# Substitutions at a nanobody interface with phosphomannomutase

The target is phosphomannomutase from Campylobacterales, possibly a single domain of it.

Target sequence: MKRIIIEDKIFELSQIKQLYPAVEVFTGINDEVTQISLEWMDMESKGRVEVKRYAIFIVFKDDAKISFYYESREKLNIALKNIILK

Starting nanobody, numbered sequentially: QVQLVESGGGLVQAGGSLRLSCAASGLTSSIYSMAWFRRAPGKEREFVAAIRWSGGSTYYADSVKGRFTISRDHAKNTVSLQMNSLRPEDTAVYYCAANGSSYSGRYSDGPPTTYWGQGTRVTVSA

All structures and outcomes here are computational predictions rather than laboratory measurements.

## The CDR3 prolines and the wider binding face

P112A, in the binder's CDR3, is predicted to weaken binding. Pro112 nestles among target Tyr20, Ala22, Gln35, Ile36 and Ser37, whereas alanine reaches only Gln35 and Ile36. The ring probably fills this site and restrains the loop in a way a methyl group cannot. The starting design remains the baseline.

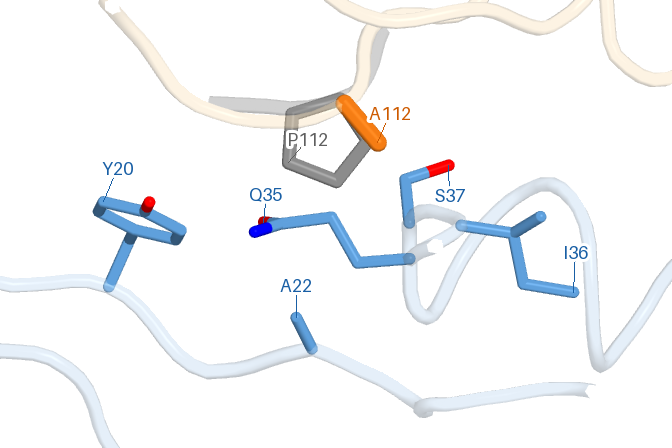
P112A beside target Tyr20, Gln35 and Ile36, with the old side chain gray, the new one orange and target residues blue. Here and below, any dashes link polar atoms that lie close in one sampled model; the description keeps to bonds found in a majority of the models.

P111I/P112D is predicted to destabilize the complex severely. Binder Pro111 normally leans on target Tyr20, but the variant cannot be placed reliably on the target. Losing both prolines may loosen the loop, and aspartate would bring a charge into a partly nonpolar site.

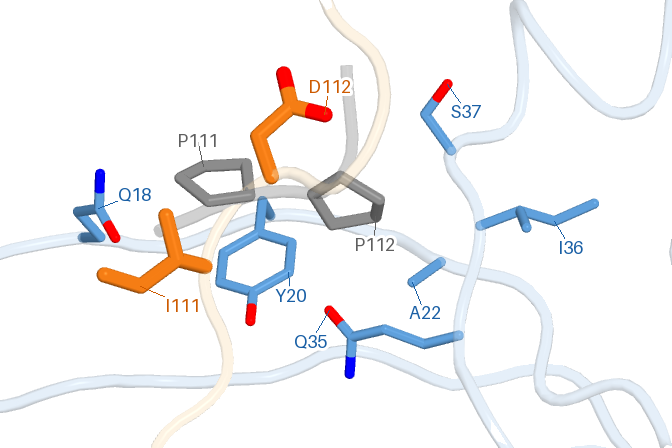
P111I/P112D near target Tyr20, Ala22 and Ile36.

R52S/D109T is predicted to diminish binding. In CDR2, Arg52 forms a salt bridge with target Glu44 and a hydrogen bond to the backbone of target Arg48; serine loses both and merely grazes target Thr27. CDR3 position 109 stays at the fringe of target Gln18. New contacts from binder Ser33, Phe37 and Tyr59 do not compensate, and the missing arginine is the likelier cause, although it is not tested alone.

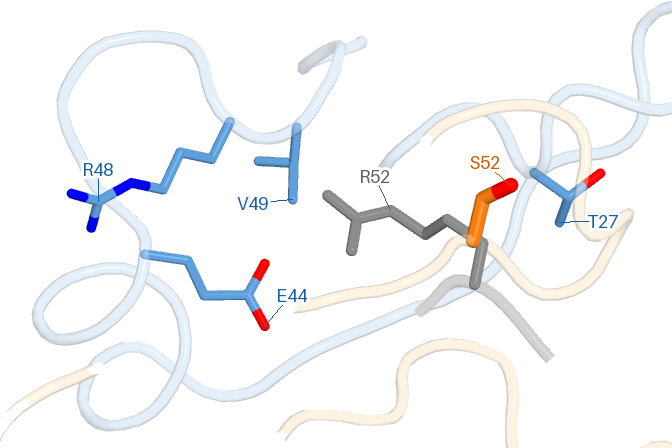
R52S with target Thr27, Glu44 and Arg48.

The CDR3 pair S102K/T114G is predicted to be strongly deleterious. In the baseline, Ser102 skims target Thr34 and Gln35, while Thr114 rests against target Trp40. Glycine would remove that support, but the variant has no dependable modelled arrangement in which to check this.

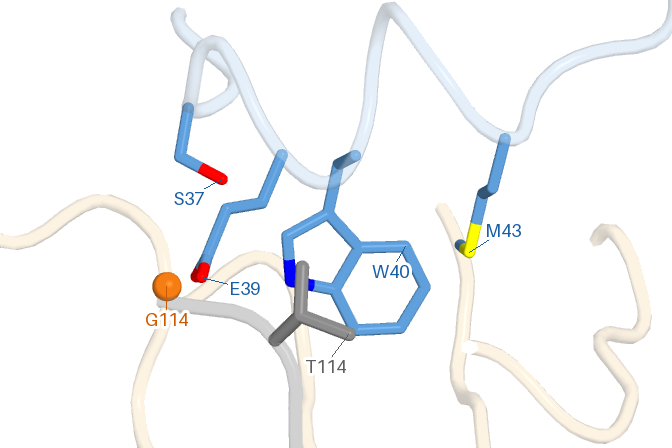
T114G beside target Ser37, Trp40 and Met43.

With N99A/P112Y, also in CDR3, binding is predicted to weaken sharply. Binder Asn99 contacts target Ile36 and Trp40 and hydrogen-bonds to Ser37. The variant's placement is uncertain, but an alanine side chain cannot make that bond, and tyrosine may be too large for the proline's site.

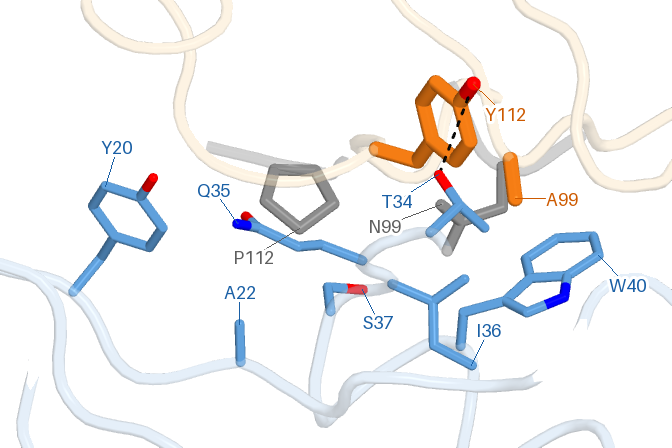
N99A/P112Y among target Tyr20, Ile36, Ser37 and Trp40.

A97L/P111L is predicted to destabilize the complex greatly, leaving no well-defined binding mode. Ala97, at the base of CDR3, already touches target Trp40, so leucine may crowd it. Replacing binder Pro111 may also disturb the loop beside target Tyr20.

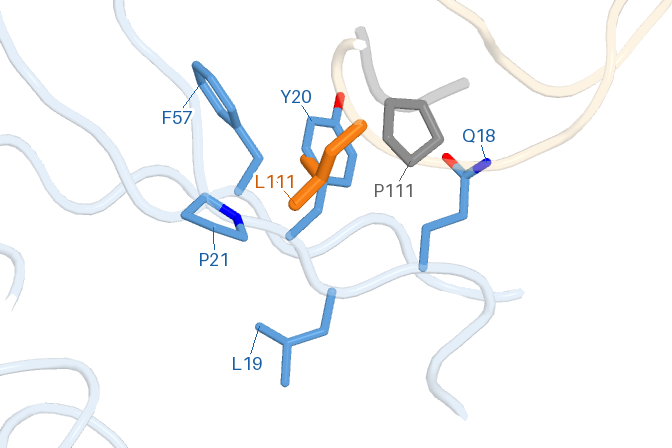
P111L near target Gln18, Tyr20 and Pro21.

P112G is predicted to diminish binding drastically, and the binder no longer settles in a clear position. Glycine lacks even the methyl group with which alanine reaches target Gln35 and Ile36, and it frees the backbone further. The order of proline, then alanine, then glycine suggests that both filling and rigidity matter here.

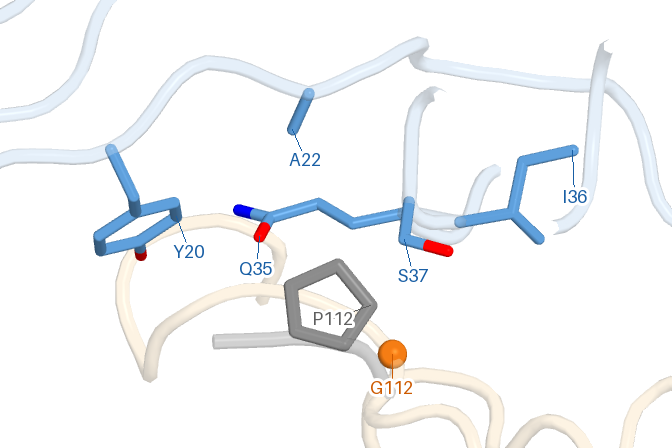
P112G with target Tyr20, Gln35, Ile36 and Ser37.

## The surface around target Thr34, Ile36 and Trp40

In CDR1, Y32R is predicted to be highly deleterious relative to the still unchanged baseline. Tyr32 lies against a largely nonpolar patch formed by target Val25, Thr34, Ile36 and Trp40. The variant yields no trustworthy contacts, but a flexible, charged side chain is plausibly a poor replacement for an aromatic ring on this surface.

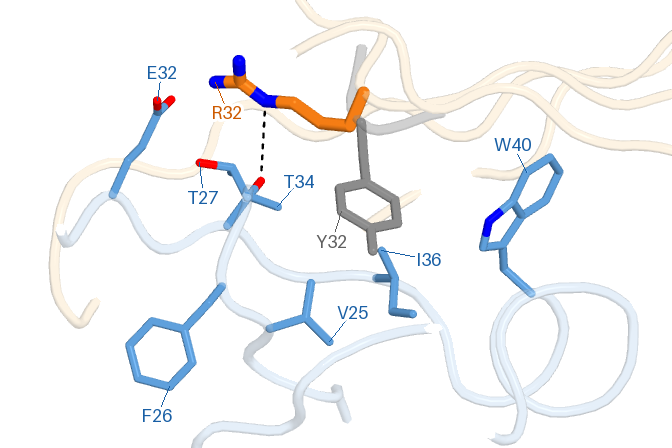
Y32R facing target Val25, Thr34, Ile36 and Trp40.

N99Q is predicted to strengthen binding and becomes the new baseline. Like asparagine, binder Gln99 contacts target Ile36 and Trp40 and hydrogen-bonds to Ser37. The unchanged partners do not explain the gain, though an extra methylene may let the amide reach them with less strain.

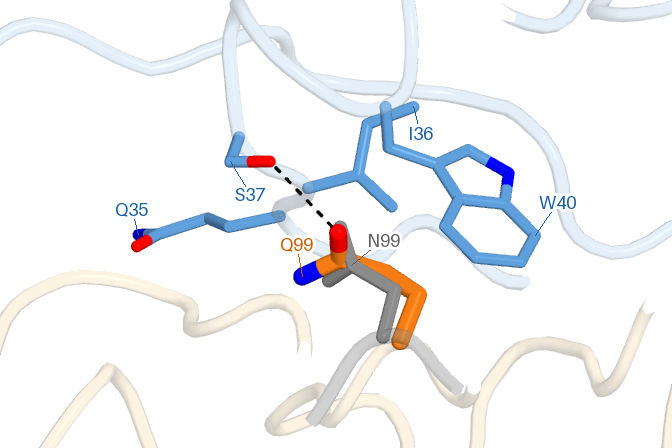
N99Q beside target Ile36, Ser37 and Trp40.

Against this baseline, Q99Y/G100L is predicted to weaken binding greatly. Binder Gln99 bonds to target Ser37 and Gly100 brushes target Gln35, whereas the variant finds no convincing fit. Tyrosine may be too long to preserve the bond, or leucine may distort the loop; the two effects cannot be separated.

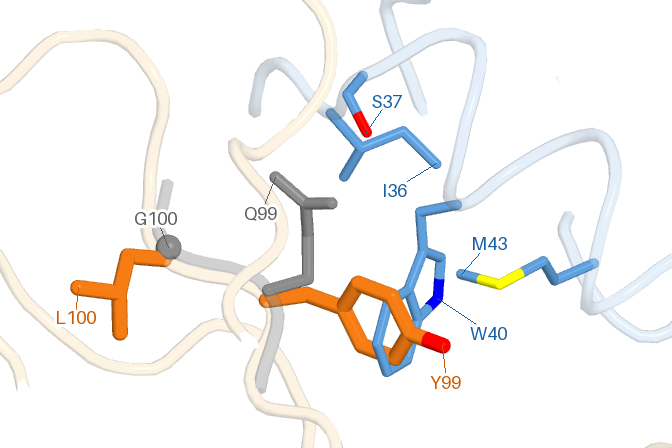
Q99Y/G100L near target Ile36, Ser37 and Trp40.

Further along CDR3, Y103M is predicted to be neutral and is not retained. Tyrosine touches target Glu32 and Thr34, while methionine keeps only Glu32. New hydrogen bonds, from binder Ser102 to target Gln35 and from binder Ser104 to target Glu24, may offset the loss.

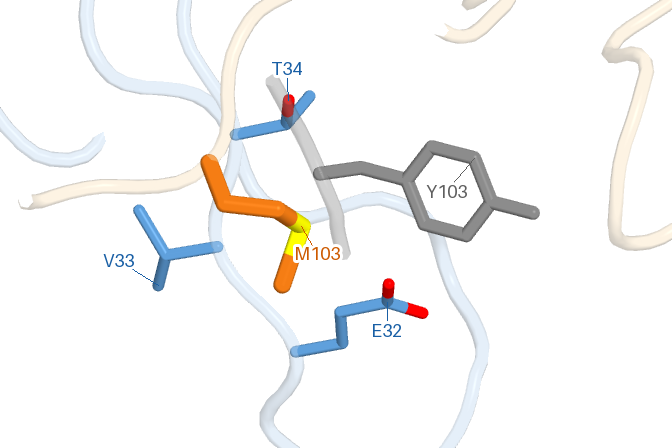
Y103M alongside target Glu32, Val33 and Thr34.

The CDR1 substitution S33M is predicted to destabilize the complex. Methionine contacts target Trp40 as serine does, and binder Tyr32 gains a contact with target Val49, but the salt bridge from binder Arg52 to target Glu44 disappears. The bulkier side chain may push that pair apart, echoing the loss seen with R52S/D109T.

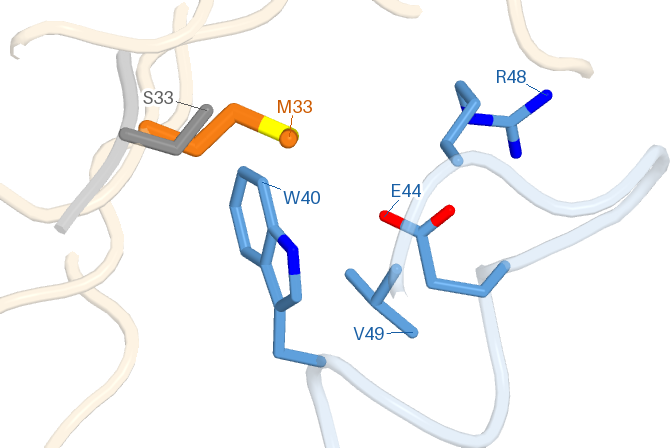
S33M with target Trp40, Glu44 and Val49.

## CDR3 and the rim of the interface

S101V/P112V is predicted to diminish binding steeply. Binder Ser101 sits against target Thr34 and hydrogen-bonds to it, whereas valine has no hydroxyl and hardly reaches it. Binder Val112 keeps the proline's partners except target Ala22, but lacks its backbone constraint. Either change could be responsible, and new contacts from binder Tyr107 to target Phe57 and Lys65 do not rescue the variant.

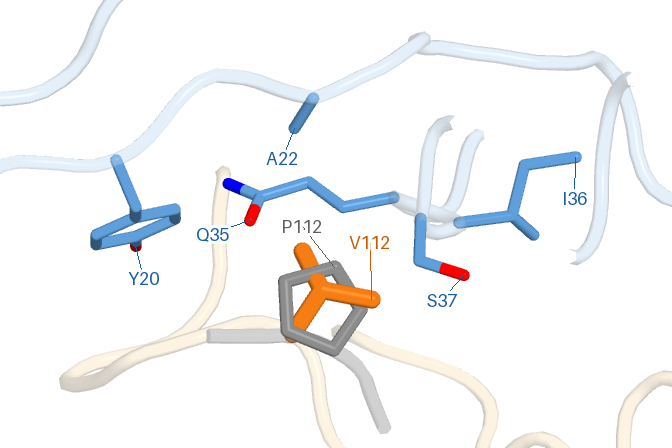
P112V among target Tyr20, Ala22, Gln35 and Ile36.

Y103L/P111R is predicted to leave binding essentially unchanged, so the baseline stands. Binder Leu103 draws back from target Glu32 and Thr34, while Arg111 maintains the proline's contact with target Tyr20. Proline therefore appears dispensable at position 111, at least in this pairing.

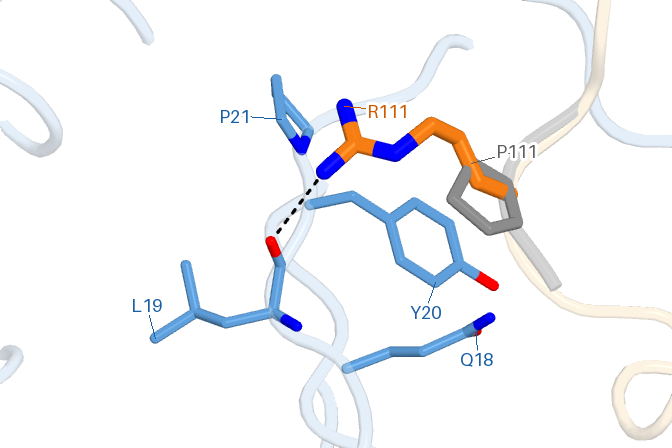
P111R beside target Gln18 and Tyr20.

S54T/Y107V is also predicted to be neutral and is set aside. In CDR2, Thr54 turns a glancing contact with target Ile29 into a closer one. In CDR3, Val107 meets target Val59 and Asp63, where tyrosine only skirts Gln35 and Lys65. Binder Ser102 gains a backbone hydrogen bond with target Gln35 as Ser101 loses its bond to target Thr34, suggesting an even trade.

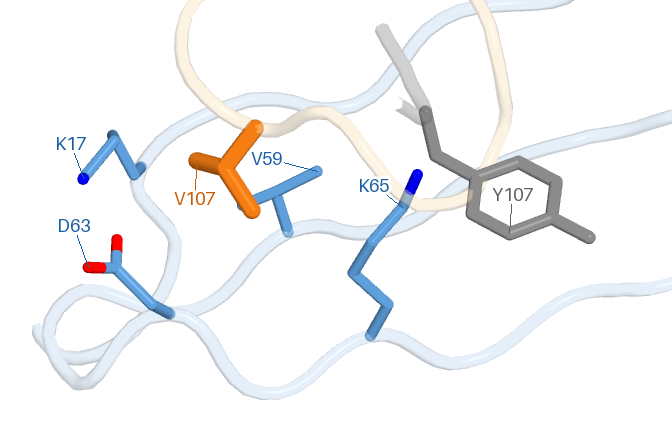
Y107V near target Val59, Asp63 and Lys65.

## The loops facing target Ile29, Gln35 and Ser37

Q99H/G100R is predicted to boost binding and is carried forward as the baseline. Binder His99 keeps the contacts with target Ile36 and Trp40, and now lies against Ser37 and bonds to its backbone. Arg100 trades glycine's faint contact with target Gln35 for no consistent partner. In CDR1, Tyr32 gains contact with target Trp40, and Ser33 exchanges simple packing for hydrogen bonds to Trp40 and Glu44. Meanwhile, binder Pro112 loses target Ala22, and Thr114 loses a bond to target Ser37. A compact polar ring may suit this site, but arginine could also contribute by reshaping the loop.

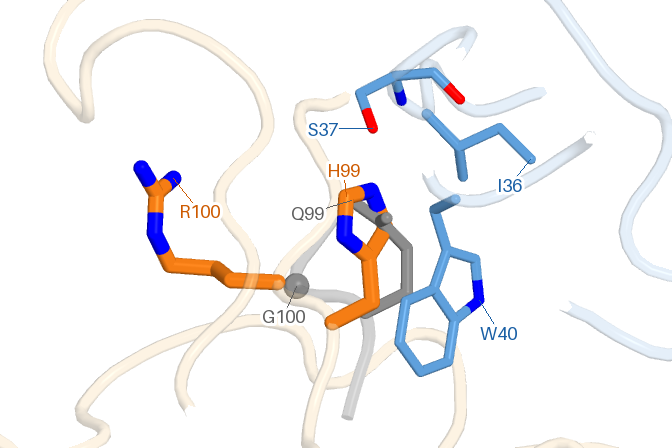
Q99H/G100R with target Ile36, Ser37 and Trp40.

In CDR2, G55A is predicted to have little effect and is not adopted. Glycine lightly touches target Ile29, and alanine adds only an equally faint contact with Thr27. Binder Ser102 loses its packing against target Gln35 at no evident net cost.

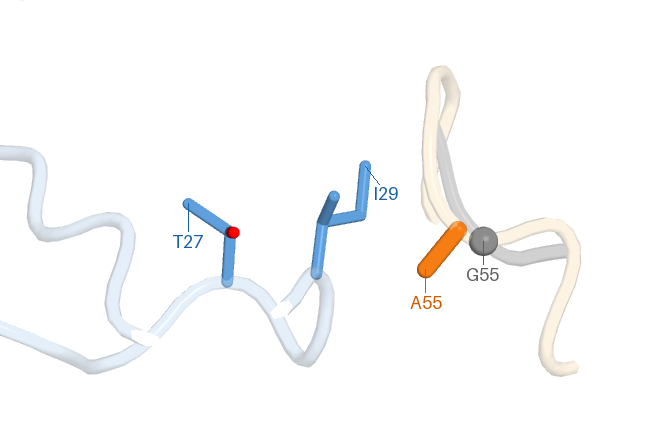
G55A near target Thr27 and Ile29.

S102K/T114G, now made on the baseline containing His99 and Arg100, is predicted to weaken binding. Binder Lys102 retains serine's contacts with target Thr34 and Gln35, including hydrogen bonds made through its backbone. Gly114, however, nearly loses touch with target Trp40, and binder Tyr32, Ser33 and Phe37 also lose interactions with it. Although binder Pro112 regains target Ala22, a loosened hold on the tryptophan probably dominates. This points to T114G without isolating it.

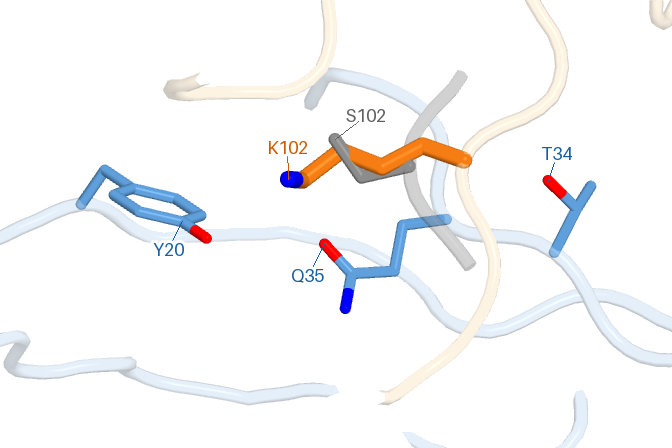
S102K beside target Tyr20, Thr34 and Gln35.

## The interface as a whole

The best design differs from the start by N99H/G100R. It is predicted to bind far more strongly, although confidence in its modelled interface is only moderate.

Final sequence: QVQLVESGGGLVQAGGSLRLSCAASGLTSSIYSMAWFRRAPGKEREFVAAIRWSGGSTYYADSVKGRFTISRDHAKNTVSLQMNSLRPEDTAVYYCAAHRSSYSGRYSDGPPTTYWGQGTRVTVSA

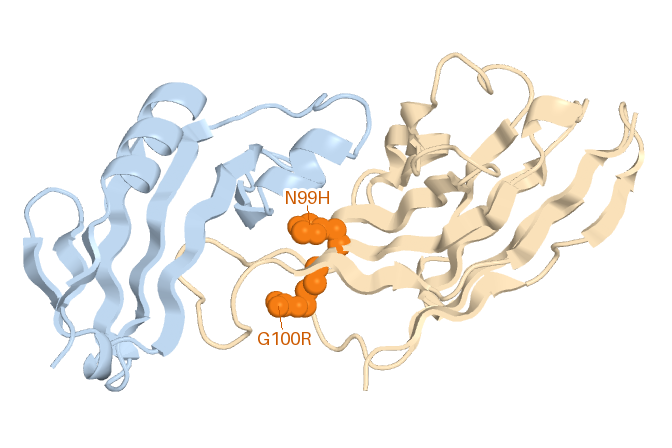
The final complex, with the target pale blue, the binder pale orange and the side chains of N99H/G100R as orange spheres.

The predictions favor a binder that encloses target Trp40 with aromatic Tyr32 and Phe37, small side chains at positions 33, 35 and 97, and Thr114. At binder position 99, they favor a medium-sized polar residue that touches target Ile36 and Trp40 while bonding to Ser37: glutamine or, better, histidine accompanied by Arg100. Binder Pro112 is preferred against target Tyr20 and Gln35 to Ser37. Paired substitutions also suggest keeping binder Arg52 for its salt bridge to target Glu44 and, more tentatively, Ser101 beside target Thr34.

The changes to avoid are replacing Pro112, putting arginine at position 32 or methionine at 33, and probably stripping the side chain from 114 or adding bulk at 97. Binder positions 54, 55, 103, 107 and 111 accept some substitutions, but none tried there brings a predicted gain.